Changing the interface of an antibody Fv against bacterial ferredoxin

The target is a bacterial ferredoxin, or a domain of one: MDNDPFQSLVKKLKIKPGVKHIFLCADQRRAKCCSYEDGMKSWDYLKNRTAELVREEKINVLRTKANCLRFCFKGPIIVIYPDAVWYHSCTPVVIEKILERHIKQGKVVKEYEINLRFLGKK

The starting binder is an antibody Fv with these heavy and light chains: VH: EVQLVQSGGDLVQPGGSLRLSCAVSGFAVNERGMTWVRQAPGRGLEWVSLIRFDGVIDYADSVKGRFTISRDNSKNTLYLQMNSLRVEDTAVYYCARGSPAIGRPHVLYYWGQGTLVTVSS VL: DIQMTQSPSALSASVGDRVTITCQASQDVISKLNWYQQKPGKAPKLLIYDASKLVTGVPSRFSGGGSGTDFTFTISSLQPEDIATYYCHQSLIPPHTFGQGTKVELK

Here is the predicted structure of the unmutated complex.
């Protein structure tokens, strides 16, 4: 890790293939999937809880605030990669269920999953 | 050795104020989340408030707007400021926190000894 | 808020008996369900976390199970020192609510 700033950031963020990355729609200038306030409430919750998971529970997970995920219905919307699972209605309670079940246990939270079978099955 | 030593319990009148203290040793008070739990005489445990490691706070609806959780790093002490006290706030108050060995910040492993707050005319 | 309901509220048992307490959550708490023991005049003591994980130093006669909304706590062979009130507790989402408690007494 020679003083390379890219390697320092990769190490700091623990970026590697397969790490789960959560994208949440929030901070949009025009509220389409949910109100600005609801989106930012969910983002603040996700940010604080993922930091706590990384620091205290040693769960490696990344998060990003996306202004818009182009899915403008029943927000806040989350997508998780590499799993390619989309979630609707992502309030703080729903986010906590996603963190505990999907992130920690690898089990999709079916109740809030956006069904993609018409888009590409399986 | 981790210890949580509580003080500040008293008899107060309805509408009064009181500040509970939880002196922490064996770790820094801001290193981990801290929780207040209360227990009315003859009753079960009731979650009251939480301050996370990064300072984010949650309150039970029954105390929101009346109680304030805070900490003083220089004194290594957690506080619960209780204003507009009601008779139903009468309880033993406990401070508590998780253990690094368990790695679950909101699973309460270390507990203070409890301090009694009595609100009556 | 997530309500936690314990059953029974109280029970009497003899030394050596198997004791089972149930806890039902009003919403799915996955496995974020913890069990505490409290003796009169003392602070609660954590016995089990994440539904089934025994805290180091807690005797193996204590165990927990379940997931989602339905949980059990078992003492396989009751000892005199196990006389206490037991509480379940969800730690999934604030407020991190407790059950109402189950008082365990000797016959």

The site is mostly helical and rich in charge. The heavy chain mainly faces the target stretch from N48 to K58, including the acidic E52, E56 and E57, while the light chain faces Y45 and the stretch from P92 to K104. Binder residues are always marked heavy or light, and unmarked residues belong to the target. Numbering is sequential along each chain and follows no antibody scheme.

All structures and outcomes here are computed, with nothing measured in the laboratory. Each variant is built from, and compared with, the best design so far, called the reference.

1. The changes are R to F at heavy position 32 and H to K at heavy 106. The arginine forms a salt bridge with E56, and the histidine lies against E52 and hydrogen-bonds to it. The sequence containing both changes is predicted to bind more loosely. Heavy F32 hardly reaches E56, while heavy K106 pairs with E52 but sits near the positive R49. Either the lost salt bridge or the repulsion could be responsible, and the starting design remains the reference.

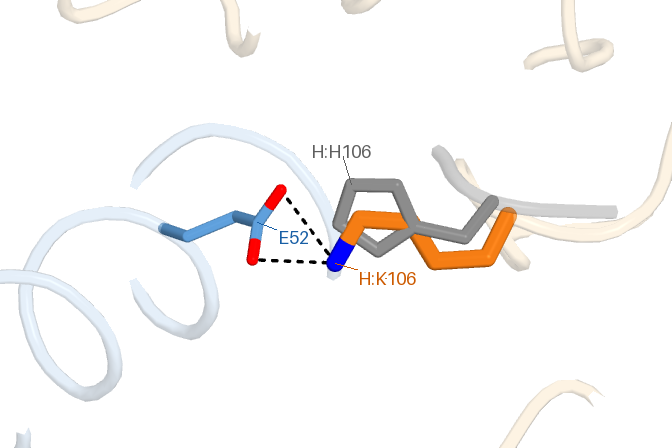
H to K at heavy 106 beside E52, with the old side chain gray, the new one orange and the target blue. Here and below, any dashes link polar atoms that lie close in one sampled model; the text goes by what most predictions agree on, which may be fewer bonds.

2. K becomes R at light position 32, in CDR-L1, where the lysine forms a salt bridge with E100 near the positive K104. In this model, the change appears to leave the binder better at binding the target. The arginine pairs with both E96 and E100, although it approaches R49. Heavy R104 also gains a salt bridge to E100, while light D28 loses its own to R101. The broad guanidinium group probably helps by spanning neighboring acids. This variant becomes the reference.

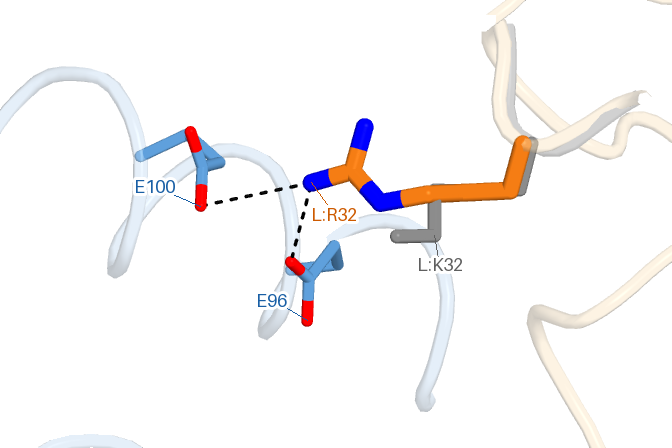
K to R at light 32 with E96 and E100, the old binder overlaid on the new pose.

3. The heavy chain takes D to N at position 54, G to L at 103 and P to S at 105. The aspartate grazes A51, the glycine grazes E57, and the proline rests on E52. Computed against the reference, the outcome is positive for binding. Heavy N54 still only grazes A51, but heavy L103 meets K58, and heavy S105 hydrogen-bonds to E56 and E57. Backbone hydrogen bonds also link heavy E31 to R55 and heavy G33 to E56. Serine offers these acids hydroxyl and amide donors that proline lacks, a plausible gain, though no change is isolated. All three are carried forward.

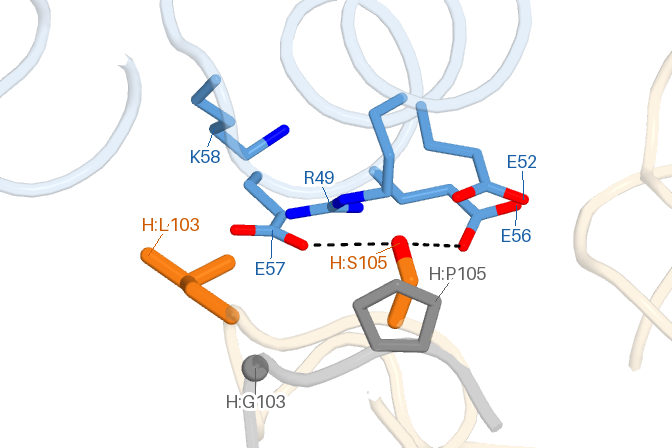
P to S at heavy 105 and G to L at heavy 103, with E52, E56, E57 and K58.

4. This variant has F to S at heavy position 53, S to D at heavy 105 and D to S at light 28. The phenylalanine covers A51, E52 and R55, the serine bonds to E56 and E57, and the aspartate touches V93 and pairs with K97. Together the changes yield a far looser predicted binder and are dropped. The complex cannot be placed reliably, so the new contacts are unknown. Losing an aromatic surface and setting an acid among glutamates are both reasonable suspects.

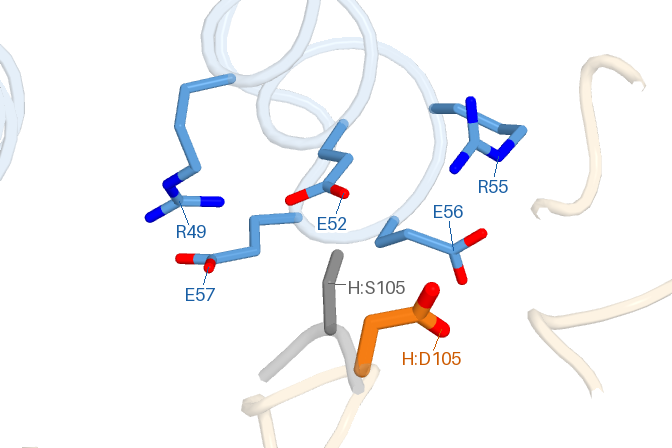
S to D at heavy 105, with E52, R55, E56 and E57.

5. N becomes L at heavy position 54, which skims A51, and L becomes H at heavy 103, which leans on K58. The resulting sequence is expected to bind far more loosely, so the reference stands. Heavy L54 now rests on A51, while heavy H103 trades K58 for E57 and the backbone of E56. The backbone hydrogen bonds linking heavy N30 to R55, heavy G33 to E56 and heavy S105 to E57 disappear, suggesting that the new contacts unseat the heavy loops.

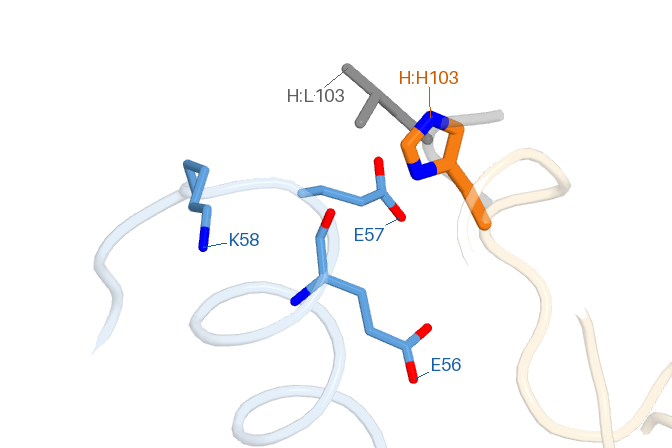
L to H at heavy 103, with E56, E57 and K58.

6. I becomes V at light position 30, where the isoleucine touches V93, E96 and K97. As modelled, the binder appears no better or worse at binding. The valine lies against E100 and R101 instead, so this position seems to accept either branched side chain. The reference keeps isoleucine.

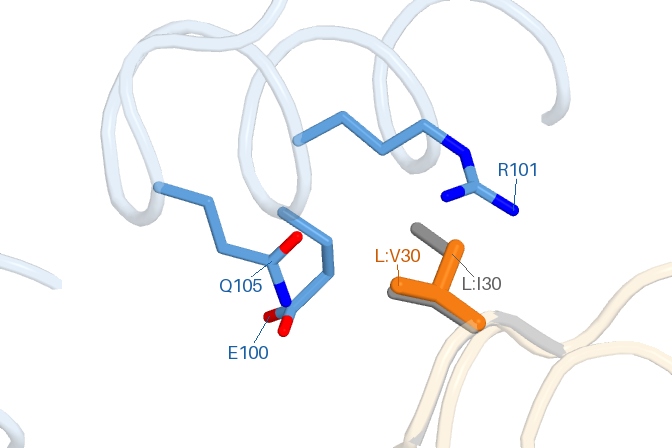
I to V at light 30 with E100, R101 and Q105, the old binder overlaid on the new pose.

7. The changes are V to S at heavy position 56, L to P at heavy 103 and R to K at light 32. The valine just reaches N48, the leucine contacts K58, and the arginine bridges E96 and E100. The computed outcome is flat for binding, and none is kept. Heavy S56 hydrogen-bonds to N48, heavy P103 rests on E57, and light K32 holds E100 but not E96. New bonds, including heavy N54 to N48 and light D28 to R101, may offset the loss of arginine.

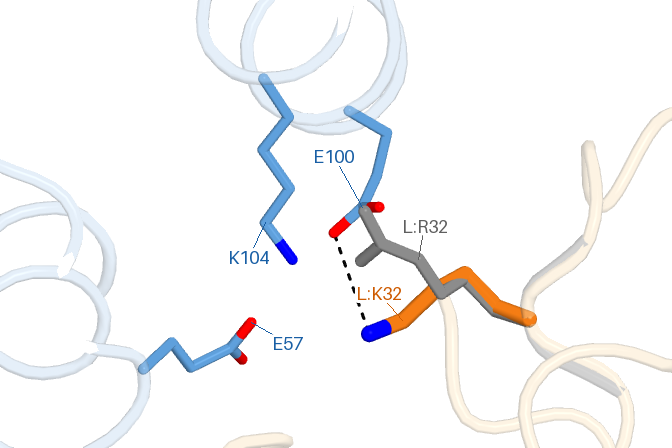
R to K at light 32 with E57, E100 and K104, the old binder overlaid on the new pose.

8. R becomes T at heavy position 52, N becomes S at heavy 54, and D becomes T at light 28. The arginine lies along N48 and pairs with E52, the asparagine skims A51, and the aspartate pairs with K97. These changes yield a much looser binder in the prediction and are discarded. Heavy T52 hydrogen-bonds to N48, heavy S54 makes only glancing contact, and light T28 still touches V93. Neither threonine can replace a salt bridge, which probably explains the loss, although the shares cannot be separated.

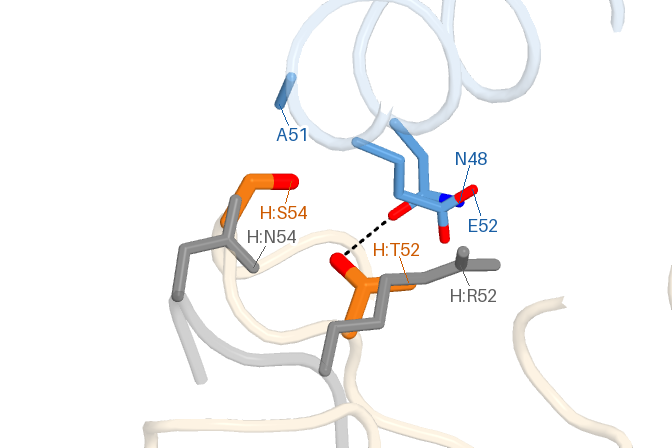
R to T at heavy 52 and N to S at heavy 54, with N48, A51 and E52.

9. The heavy chain takes V to I at position 56, at the edge of N48, and S to N at 105, which bonds to E56 and E57. The sequence containing this pair is predicted to bind far more loosely and is set aside. Heavy I56 contacts N48 more fully, while heavy N105 bonds to R49 and E56 and lets go of E57. The longer amide may not fit where the hydroxyl does, though the isoleucine could also contribute.

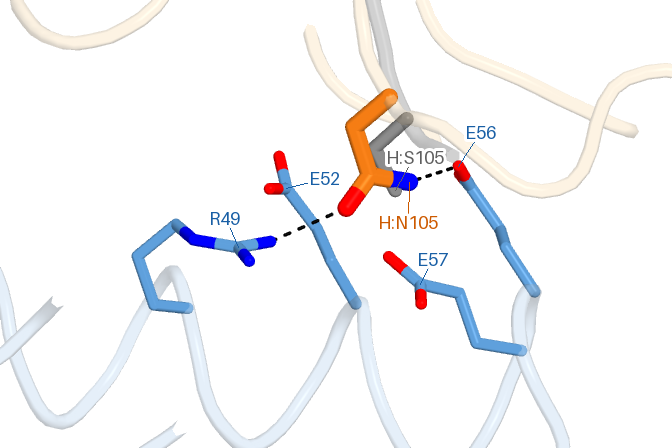
S to N at heavy 105, with R49, E52, E56 and E57.

10. R becomes T at heavy position 32, in CDR-H1, where the arginine lies against E56 and hydrogen-bonds to its backbone. In this model, the change appears to leave the binder worse at binding. Threonine still touches E56 but loses the bond, and light R32 sits less closely on E96. A long, positive side chain seems to suit this acidic spot, consistent with variant 1. The arginine stays.

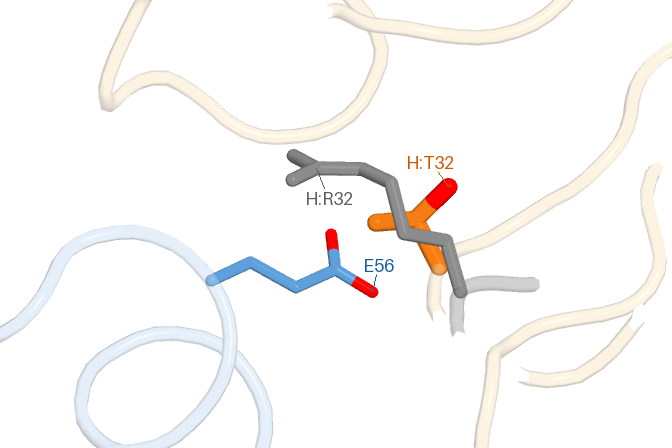
R to T at heavy 32, with E56.

11. The heavy chain takes G to F at position 33, V to W at 56 and S to M at 105. The glycine makes a backbone hydrogen bond to E56, the valine grazes N48, and the serine bonds to E56 and E57. The computed outcome is strongly negative for binding, and the reference stands. Heavy F33 keeps the backbone bond, heavy W56 spreads over Y45, N48 and R49, and heavy M105 touches E52, L53, E56 and E57 with only its backbone bond to E57 retained. Added nonpolar bulk is apparently a poor exchange for hydrogen bonds on this charged surface.

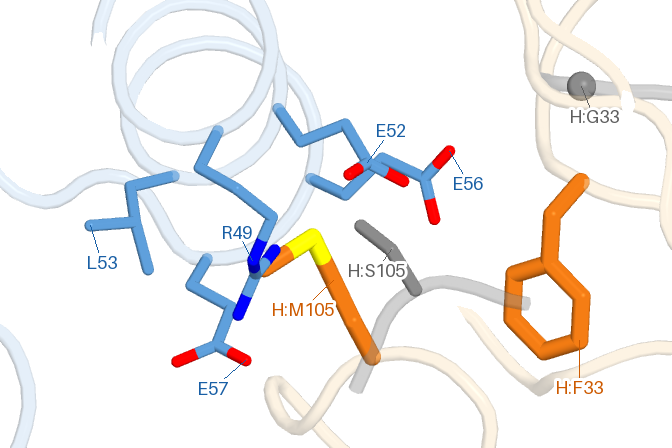
S to M at heavy 105 and G to F at heavy 33, with E52, L53, E56 and E57.

12. S becomes P at heavy position 105, the partner of E56 and E57, and L becomes F at light 92, which touches E96 and makes a backbone hydrogen bond to Y45. Applied to the reference, the pair yields a looser predicted binder and is not kept. Heavy P105 rests on E52 and E57 without hydrogen bonds, while light F92 gives up Y45 and covers V93, E96 and K97. Variant 3 makes the missing serine bonds the likelier cause.

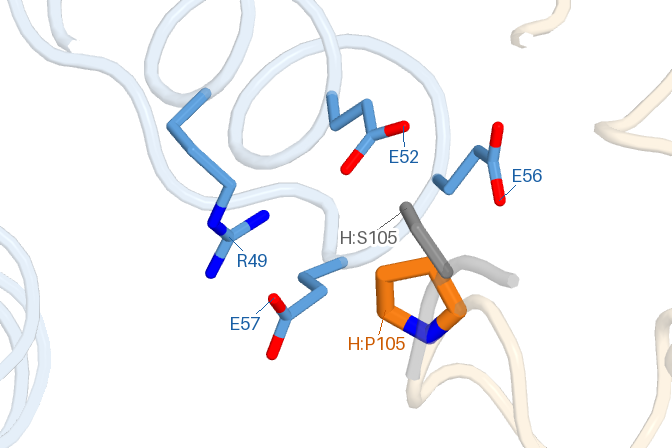
S to P at heavy 105, with R49, E52, E56 and E57.

13. The changes are F to L at heavy position 53, D to M at light 28 and L to A at light 92. The phenylalanine covers A51, E52 and R55, the aspartate pairs with K97, and the leucine contacts E96 and Y45. This sequence is expected to bind far more loosely and is dropped. No dependable arrangement emerges, so contacts cannot explain the result. As in variant 4, heavy F53 and light D28 are removed together, suggesting that at least one matters.

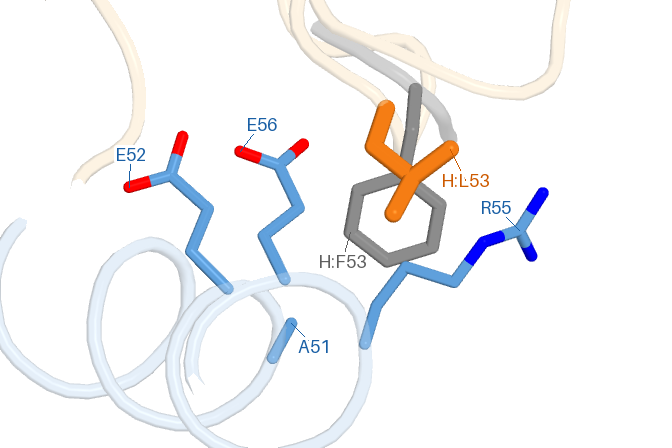
F to L at heavy 53 with A51, E52, R55 and E56, the variant overlaid on the earlier design's pose.

14. I becomes L at heavy position 102, which has no lasting target contact, and L becomes F at light 92, which contacts E96 and Y45. As modelled, the binder appears better at binding. Heavy L102 still makes no consistent contact. Light F92 again covers V93, E96 and K97, while light I30 settles against E100 and R101. The ring plausibly fits this helix face better than leucine, though an indirect effect of heavy L102 cannot be excluded. Both changes are kept.

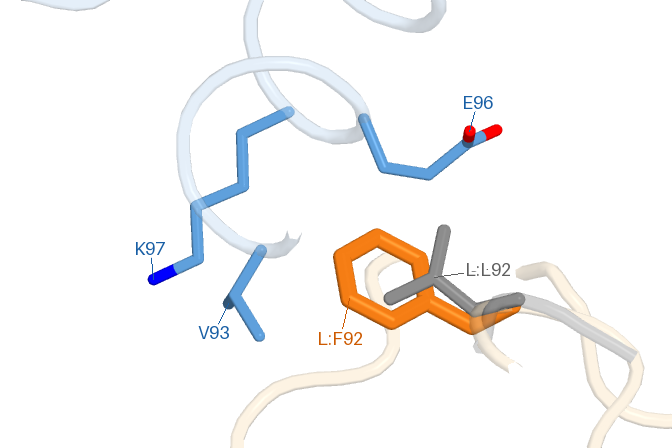
L to F at light 92 with V93, E96 and K97, the old binder overlaid on the new pose.

Variant 14 is the best design overall, with a confidently modelled interface and far better predicted binding than the start. It carries the changes to heavy N54, heavy L102, heavy L103, heavy S105, light R32 and light F92.

Its sequence is: VH: EVQLVQSGGDLVQPGGSLRLSCAVSGFAVNERGMTWVRQAPGRGLEWVSLIRFNGVIDYADSVKGRFTISRDNSKNTLYLQMNSLRVEDTAVYYCARGSPALLRSHVLYYWGQGTLVTVSS VL: DIQMTQSPSALSASVGDRVTITCQASQDVISRLNWYQQKPGKAPKLLIYDASKLVTGVPSRFSGGGSGTDFTFTISSLQPEDIATYYCHQSFIPPHTFGQGTKVELK

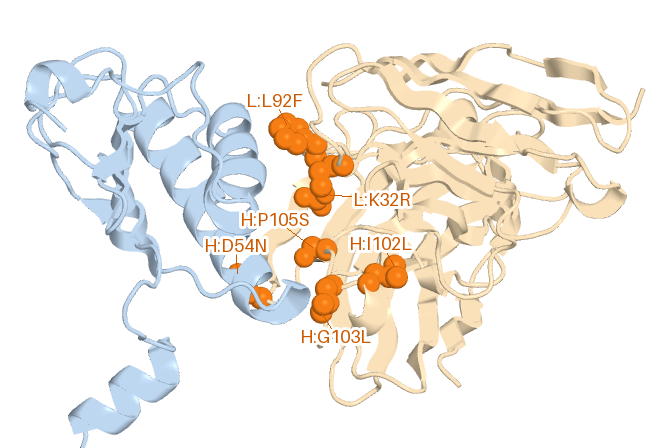
The final complex, with the target pale blue, the binder pale orange and side chains that differ from the start as orange spheres.

Against this target, the predictions favor positive charges and hydrogen-bond donors facing the glutamates. Arginine at heavy 32 serves E56, and arginine at light 32 spans E96 and E100; both preferences rest on single changes. Combined changes point to arginine at heavy 52 and perhaps histidine at heavy 106 for E52, a small serine at heavy 105 for E56 and E57, and aspartate at light 28 for K97. They also support phenylalanine against the helices at heavy 53 and light 92. Leucine at heavy 103 reaches K58 but may be replaceable, and light 30 accepts isoleucine or valine. The predictions disfavor trading salt bridges for short neutral side chains, placing an acid, proline or a larger residue at heavy 105, and adding bulk at the expense of the heavy loops' hydrogen bonds to R55, E56 and E57.